# Design review: a nanobody against a DUF6883 domain protein

The binder covered a surface of the DUF6883 domain-containing protein from Methylobacteriaceae where a strand near the N-terminus lies between a helical face and a stretch from near the C-terminus. All structures were generated by modelling, and the effects on binding were predicted from them, not measured.

Target sequence: MSLDDQPTSWLIDQDKITKYLLNLTHRSGGPKPRFFLAFGFAIERPQILAHALASHPILNPPGRERTMPLGYPRLVFEGPLETPDGRAPQIRTVWQCEHPTEARFLTAVPLTR

Starting nanobody (VHH, 124 residues): QVQLQESGGGLVQPGGSLRLSCAASGFFSIGGPMSWVRQAPGEGREWVSGIIGARNRKDYADSVKGRFTIARDNVKNTLYLLMDSLKSDDTAVYYCAKGFRFGNIKFEGAFDSWGQGTQVTVSS

The predicted pose of the binder on its target:
């Protein structure tokens, strides 16, 4: 654990994938499920989107830290997301640093469309 | 909710081999620390091996170095322990644990999720 402020672990709760990002019936999800499905992700294989999102900070360093006055710090990464169809759209991923070495996924935002 | 389920234990003769698996559910992770911990009858828990980081940094207790191999498959969310050259001293219940540290880290407080264990018995 010799890396300075960068987490070595990127954790995603399963519900973020199955109940939010790939859930077309989620009232608060907006356009996100249609976006991810259009690039080849599927609810039947949620681990594929999860792996792509957890890889995103690793493939798009160094990220940007946001100080949160009343909460844990956040890390923000922007860059291409690896997708099953290969188009690799630009996205932002946001992570919460609740532990010095592990960041928890908060959300992903398409950056252009 | 994090859930860990071990499998692959059994009865083997000394010198034999076993492969343990730990299926994780409720979360996905790249680089998260994971460990195997064992407990023999009437003994305290003994950390056996751990793996951490996207490049799978591995570490082993001296008692198992050269005989055991830890590995994981991030896509299947599964942790493995390949045990070769088993000895009677390896008889224990083997637990999979989700931890944030390994190596020189003390056991208590280092792990936040545990499986129910799988029995390994090496008959002499």
């Amino acid at each position: 654990m010799s890396l300075d402020d960068q987490p070595t672990s990127w954790l995603i709760d399963q519900d973020k994938i199955t109940k939010y990002l790939l859930n077309l019936t989620h009232r608060s999800g907006g356009p996100k499920p249609r976006f991810f499905l259009a690039f080849g992700f599927a609810i039947e294989r949620p681990q594929i989107l999860a792996h792509a999102l957890a890889s995103h900070p690793i493939l798009n360093p160094p990220g940007r830290e946001r100080t949160m006055p009343l909460g844990y710090p956040r890390l923000v990464f922007e860059g291409p997301l690896e997708t099953p169809d290969g188009r690799a759209p630009q996205i932002r991923t946001v992570w919460q640093c609740e532990h010095p070495t592990e960041a928890r996924f908060l959300t992903a935002v398409p950056l252009t469309r | 909710q994090v859930q860990l389920q071990e499998s692959g234990g059994g009865l083997v003769q000394p010198g034999g081999s076993l492969r343990l698996s730990c299926a994780a559910s409720g979360f996905f992770s790249i680089g998260g620390p994971m460990s195997w911990v064992r407990q023999a009858p009437g003994e305290g828990r003994e950390w056996v091996s751990g793996i951490i980081g996207a490049r799978n940094r591995k570490d082993y207790a001296d008692s198992v170095k050269g005989r055991f191999t830890i590995a994981r498959d991030n896509v299947k969310n599964t942790l493995y322990l390949l045990m070769d050259s088993l000895k009677s001293d390896d008889t224990a219940v083997y637990y999979c644990a989700k931890g944030f540290r390994f190596g020189n880290i003390k056991f208590e407080g280092a792990f936040d999720s545990w499986g129910q264990g799988t029995q390994v018995t090496v008959s002499s």

Numbering is sequential along each chain, with no antibody scheme applied. At the start, CDR1 made most of the contacts. The backbones of binder G26, F28, I30 and G32 hydrogen-bonded to target Q14, I12, W10 and S9, respectively. Binder F27 lay against target L11, while F28 and I30 reached the helical face. Outside CDR1, framework V75 met target H51, and K98 in CDR3 formed a salt bridge with target E102. Each variant was built on the incumbent, the best design up to that point, and compared with it.

1. With F28G in CDR1, predicted binding deteriorated sharply. F28 had rested against target Q14, I17, P46, Q47 and A50 while its backbone paired with that of target I12. The variant could not be placed reliably on the target. Glycine removes the whole ring and loosens the backbone, and either change could have unseated the loop.

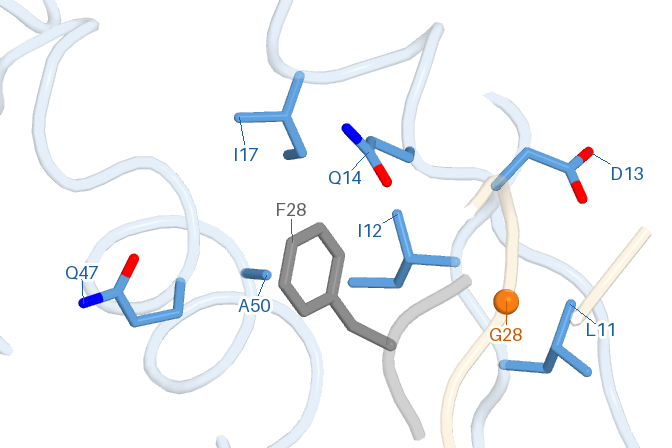
F28G laid onto the earlier pose near target I12, Q14, I17, Q47 and A50, with the old side chain gray, the new one orange and target residues blue. Each close-up shows one of several predicted models, with close polar atoms joined by dashes; some don't hold up in repeat predictions, and the text doesn't count them.

2. With P33L in CDR1 and G53N in CDR2, the modelled interface was about as good as the incumbent's, and neither substitution was kept. Binder P33 had only grazed target S9, as had G53 target T8, and their replacements found no lasting contact. Binder V75 also left target H51, which suggested that this framework contact was dispensable.

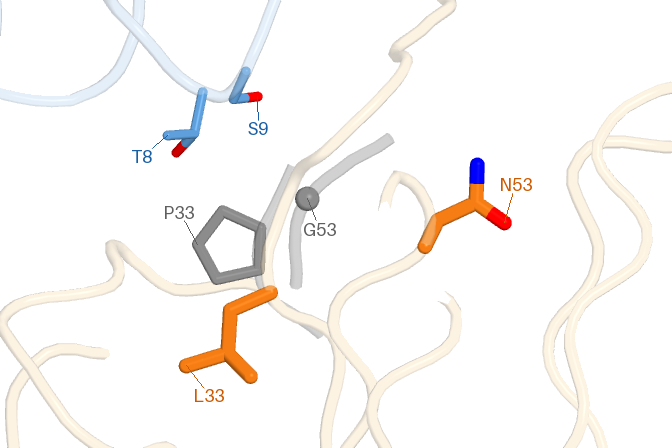
P33L and G53N, shown with target T8 and S9.

3. When CDR1 acquired F27L and I30V, the complex was predicted to be far less stable. F27 had covered target L11, and I30 had fitted against target H51, A54, S55 and I58. No dependable binding mode emerged. Both replacements are smaller hydrophobic residues, so lost packing was a plausible cause, but their effects could not be separated.

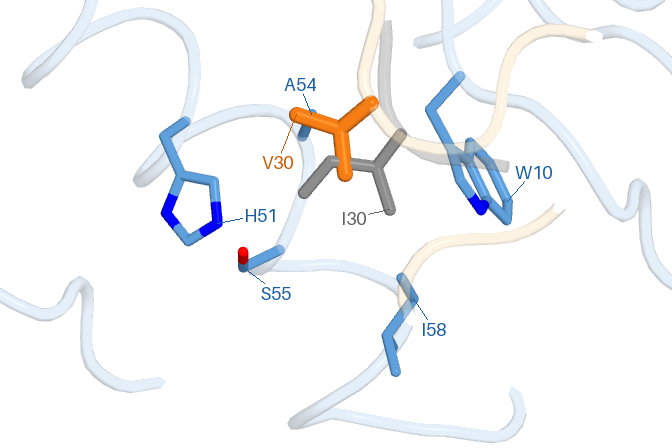
I30V, shown with target W10, H51, A54, S55 and I58.

4. The combination of F28I in CDR1 and F100L in CDR3 greatly reduced predicted target engagement. The binder's position became uncertain. F100 had no steady contact in the incumbent, whereas F28 was surrounded by target residues. That made F28I the likelier cause, although this pair alone could not establish it.

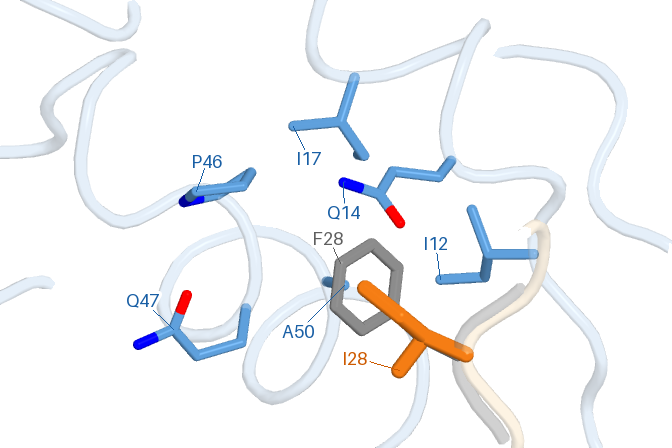
F28I, shown with target I12, Q14, I17, P46, Q47 and A50.

5. Against G53Y in CDR2, the incumbent held a large predicted advantage. Binder G53 had only brushed target T8, so its contacts did not explain why the variant failed to settle on the target. A tyrosine ring may have been too bulky there, given that the smaller asparagine was tolerated in variant 2.

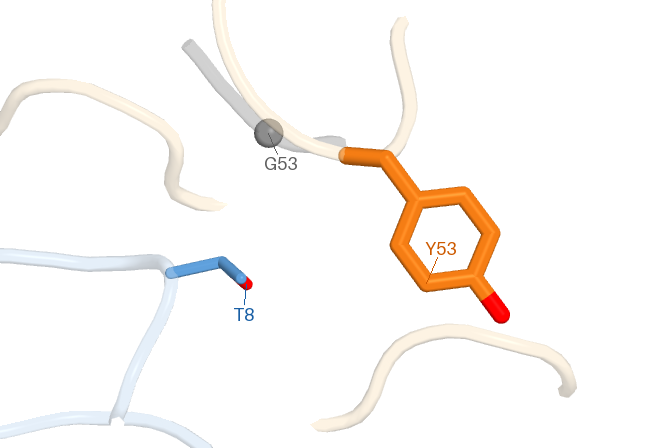
G53Y, shown with target T8.

6. F28I was made alone, and the outcome was a steep decline in predicted binding. Again there was no well-defined complex, so this substitution was enough to account for variant 4. Isoleucine is hydrophobic, but its short, branched side chain probably could not span the site between target I17, P46 and A50 as the flat ring had.

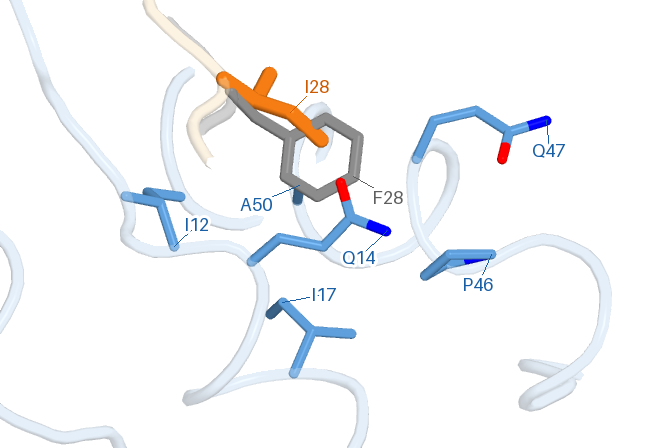
F28I among target I12, Q14, I17, P46, Q47 and A50.

7. With G32V in CDR1, predicted binding improved, and the variant became the incumbent. The glycine's backbone hydrogen bond to target S9 gave way to light contacts with target S9, L11 and E102. These hardly explained the gain by themselves. Valine may have partly filled a gap or restricted the loop's flexibility.

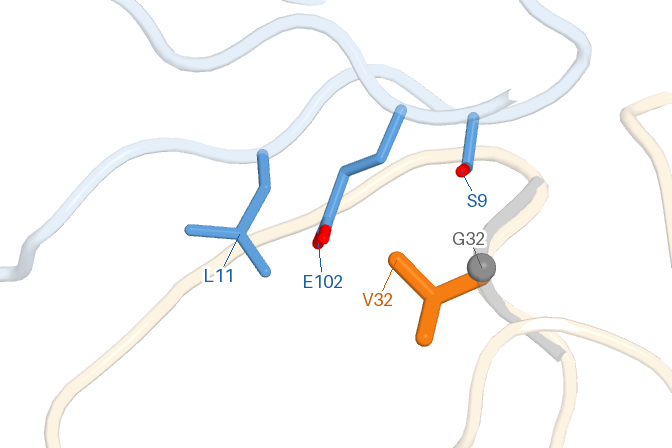
G32V, shown with target S9, L11 and E102.

8. F100G in CDR3 gave a modelled interface roughly equal to the incumbent's and was not kept. In the design carrying V32, F100 lay against target H99 and E102, with a backbone hydrogen bond to target T101. Glycine retained none of this, and the salt bridge from binder K98 to target E102 also disappeared. The contacts did not reveal why these losses cost so little.

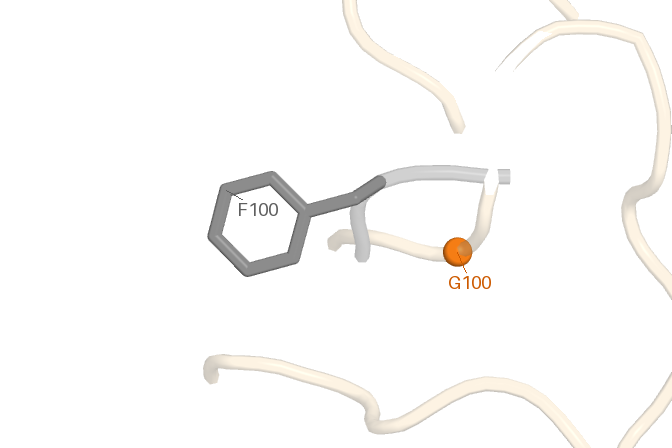
F100G, with the old binder laid onto the new pose and no target residue close enough to be drawn.

9. Once CDR1 carried G26Y and I30N, the complex was expected to be much less stable. G26 had hydrogen-bonded to target Q14 through its backbone, and I30 had joined backbone pairing at target W10 to packing on the helical face. The variant had no reliable placement. Bulk at 26 and polarity at 30 were both possible causes.

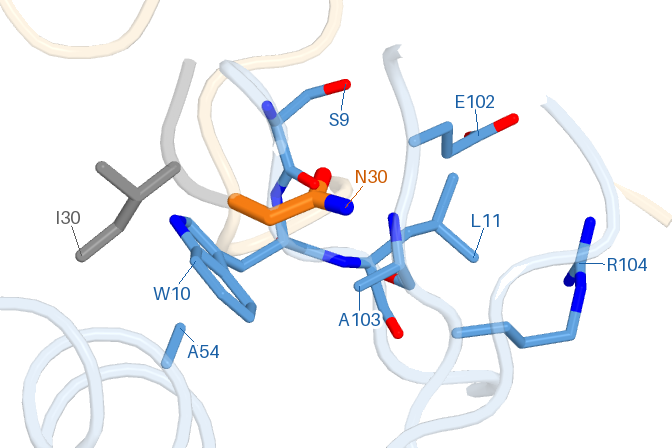
I30N laid onto the earlier pose, with target S9, W10, L11, A54 and E102 among the residues drawn.

10. F28P together with V32I, both in CDR1, left predicted engagement far below the incumbent's. Modelling produced no convincing complex. Proline lacks both the aromatic ring and a backbone NH, so it could have disrupted the packing as well as the pairing with target I12. V32 had touched the target only lightly, but the effect of enlarging it was not isolated.

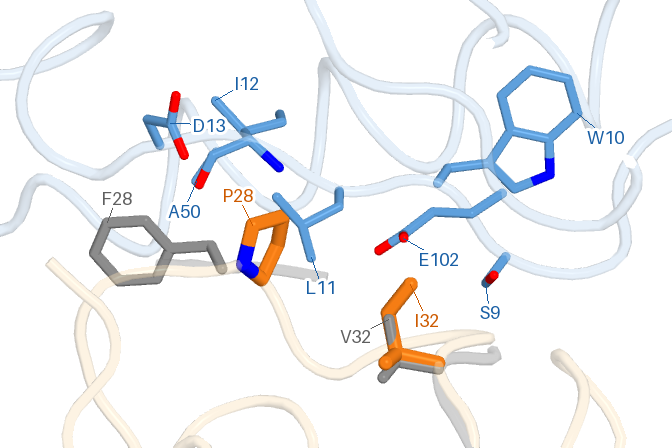
F28P and V32I laid onto the earlier pose, near target S9, L11, I12, A50 and E102.

11. Between S29G in CDR1 and the incumbent, predicted binding was a tie, and serine stayed. S29 had skimmed target W10 and L11, and glycine did the same, adding a faint contact with target A54. Although it sat between two well-packed residues, this side chain appeared to contribute little.

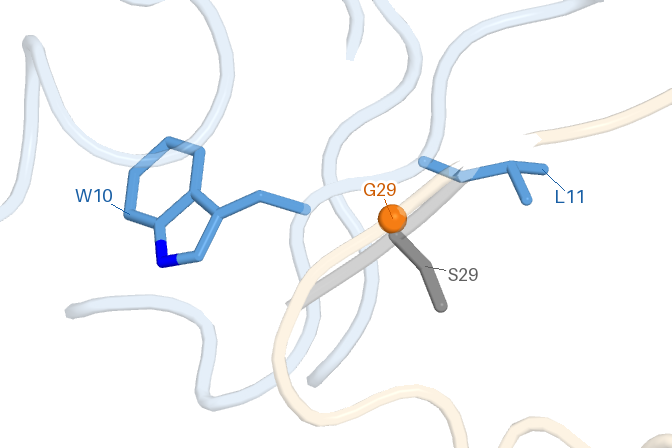
S29G, shown with target W10 and L11.

12. The binder received A54Y in CDR2 and F100I in CDR3, and predicted binding fell a long way. Tyrosine packed against target I58, which alanine had barely reached. Isoleucine kept only a glancing contact with target H99, losing those with T101 and E102. Since F100G had been tolerated, those losses seemed an incomplete explanation. The bulk of tyrosine or the branching of isoleucine may have mattered.

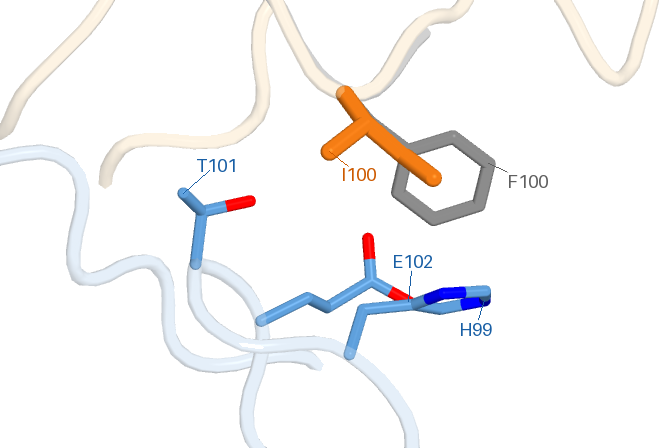
F100I, shown with target H99, T101 and E102.

13. With G26Q in CDR1, computed binding deteriorated severely. G26 had held target Q14 through backbone hydrogen bonds, and the variant found no settled position. Glycine may permit a close approach or a backbone turn that larger residues resist, a reading also consistent with variant 9.

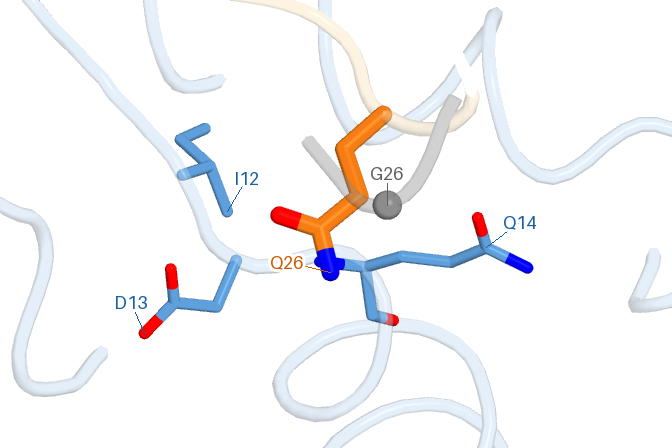
G26Q laid onto the earlier pose, beside target I12, D13 and Q14.

14. For K98R in CDR3, the modelled interface was worse than the incumbent's. Arginine preserved the salt bridge to target E102 but brought its positive charge close to target R104. Binder F100 also lost its packing against target H99 and E102. Repulsion and the larger charged group may both have contributed.

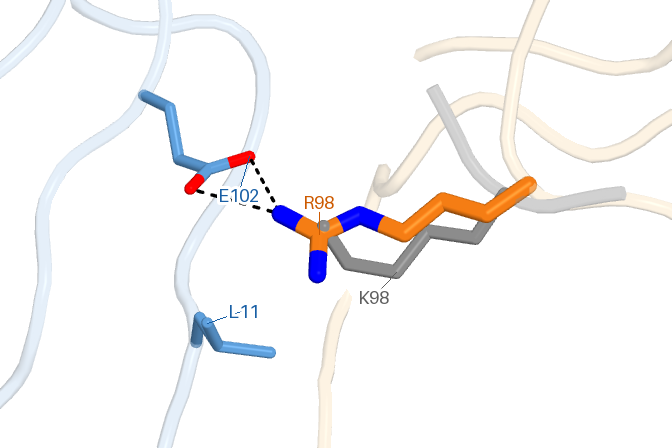
K98R, shown with target L11 and E102.

15. With F28H in CDR1, the complex was predicted to be far less stable. Histidine offered a ring to the site around target I17, P46 and A50, yet no trustworthy arrangement resulted. It is smaller and more polar than phenylalanine. Taken with the other replacements at 28, this suggested that the site needed size, flatness and hydrophobicity together.

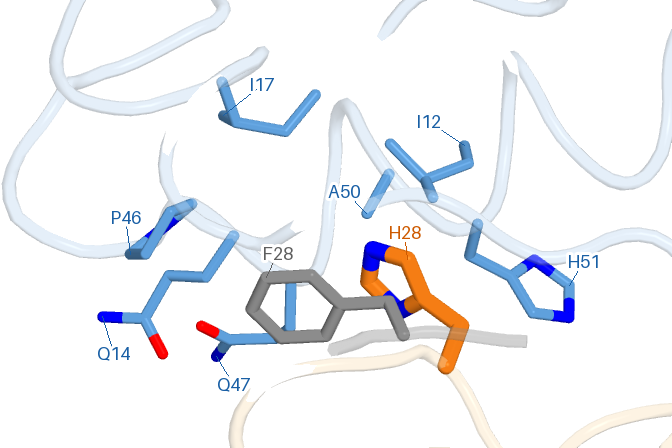
F28H laid onto the earlier pose, among target I12, Q14, I17, P46, Q47, A50 and H51.

16. The effect of K98H in CDR3 was a large reduction in expected engagement. The binder could not be positioned with confidence. Histidine is shorter than lysine and mostly uncharged at neutral pH, so it probably could not maintain the bridge to target E102. Variant 8 had lost that bridge without clear cost, however, so poor accommodation of the ring may also have been involved.

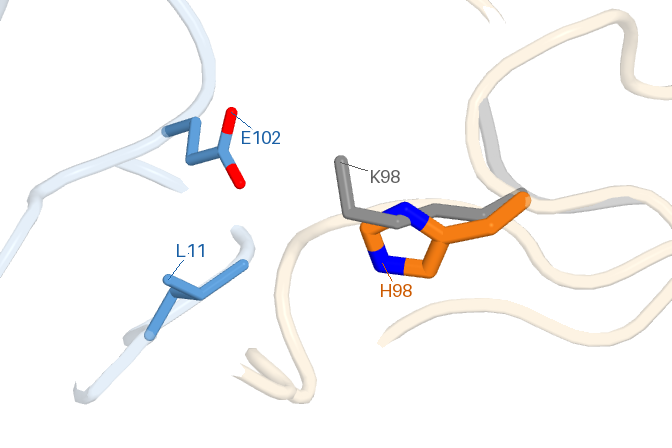
K98H laid onto the earlier pose, beside target L11 and E102.

17. In the comparison with I30N alone, the predicted advantage went heavily to the incumbent. This CDR1 isoleucine had nestled against target H51, A54, S55 and I58, and the variant had no clear binding mode. Asparagine is similar in size, so the likely problem was placing a polar amide against a partly nonpolar patch.

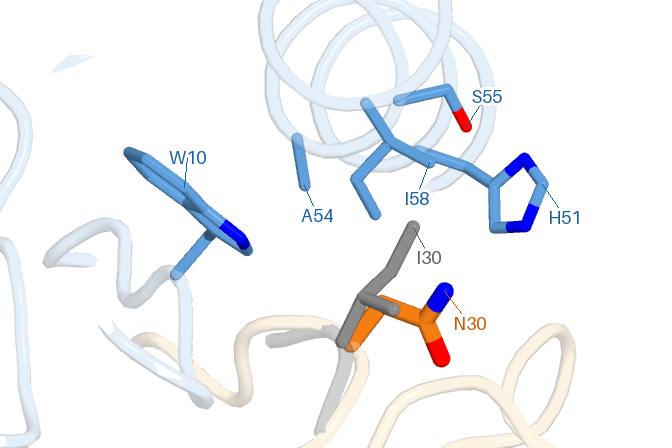
I30N laid onto the earlier pose, with target W10, H51, A54, S55 and I58.

18. P33D in CDR1 and A54V in CDR2 were introduced together, and the outcome was a large improvement in predicted binding. Both were carried forward. Where proline had scarcely met target S9, D33 lay against T8 and S9, hydrogen-bonding to T8 and, through its backbone, to S9. Binder V54 packed against target H51 and I58, replacing alanine's faint contacts with T8 and I58. A carboxylate suits hydroxyl-bearing neighbours and valine suits a nonpolar patch, but neither substitution was tested alone. The pose also shifted. Binder F27 gained a backbone hydrogen bond to target Q14, and F28 added packing against target I12 and D13. Binder I30 lost its backbone pairing with target W10 and its contacts with target A54 and S55.

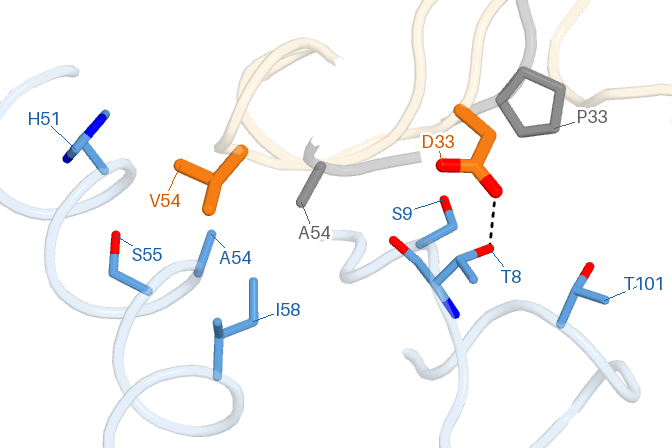
P33D and A54V, shown with target T8, S9, H51, A54, S55, I58 and T101.

19. With I30V in CDR1, predicted binding held steady, and the incumbent was retained. Valine contacted target A50 and H51 just as isoleucine did, so the extra carbon seemed unnecessary in the shifted pose. This did not prove F27L responsible for variant 3, where I30 had occupied a different setting.

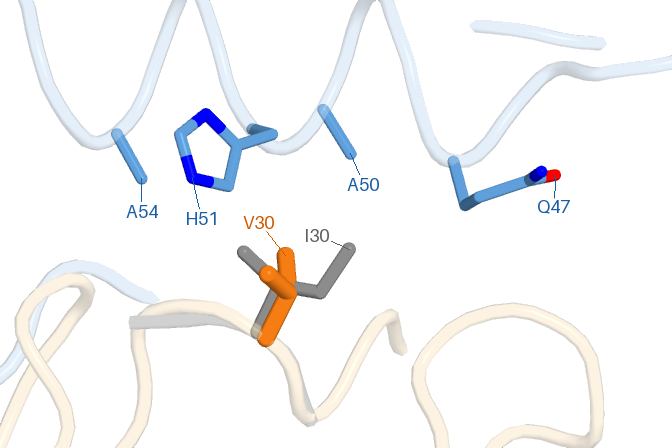
I30V, shown with target Q47, A50, H51 and A54.

The best design was variant 18, which carried G32V, P33D and A54V. It was predicted to bind far better than the starting nanobody, and its interface was modelled with confidence.

Final sequence: QVQLQESGGGLVQPGGSLRLSCAASGFFSIGVDMSWVRQAPGEGREWVSGIIGVRNRKDYADSVKGRFTIARDNVKNTLYLLMDSLKSDDTAVYYCAKGFRFGNIKFEGAFDSWGQGTQVTVSS

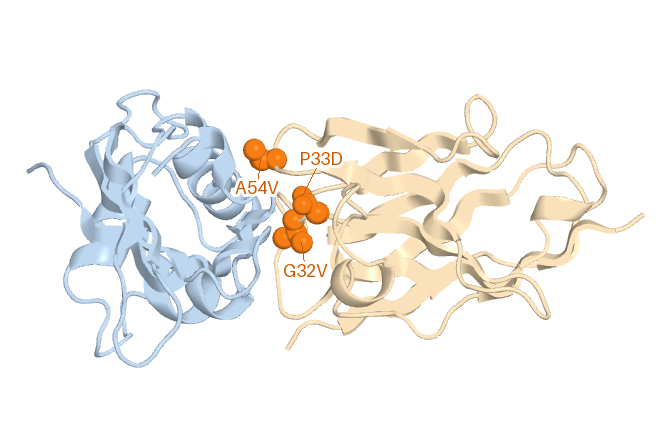
The whole final complex, with the target pale blue, the binder pale orange and the side chains that differ from the start as orange spheres.

The predictions favored a binder that laid CDR1 along the target's N-terminal strand and the residues following it. In the final model, the backbones of binder G26, F28 and G31 paired with target Q14, I12 and W10, while F27 and V32 rested on target L11. The clearest preferences were glycine at 26, phenylalanine at 28 and a branched hydrophobic residue at 30, where valine matched isoleucine in the final pose. Valine was preferred to glycine at 32. Aspartate at 33, facing target T8 and S9, was favored jointly with valine at 54, facing target H51 and I58. Lysine was the best residue tried at 98, opposite target E102, while positions 29 and 100 tolerated glycine before the pose shifted.

The predictions argued against smaller or more polar residues at 28, glutamine at 26, asparagine at 30, tyrosine at 53, and arginine or histidine at 98. Tyrosine at 54 was also suspect, though it was tried only alongside another substitution.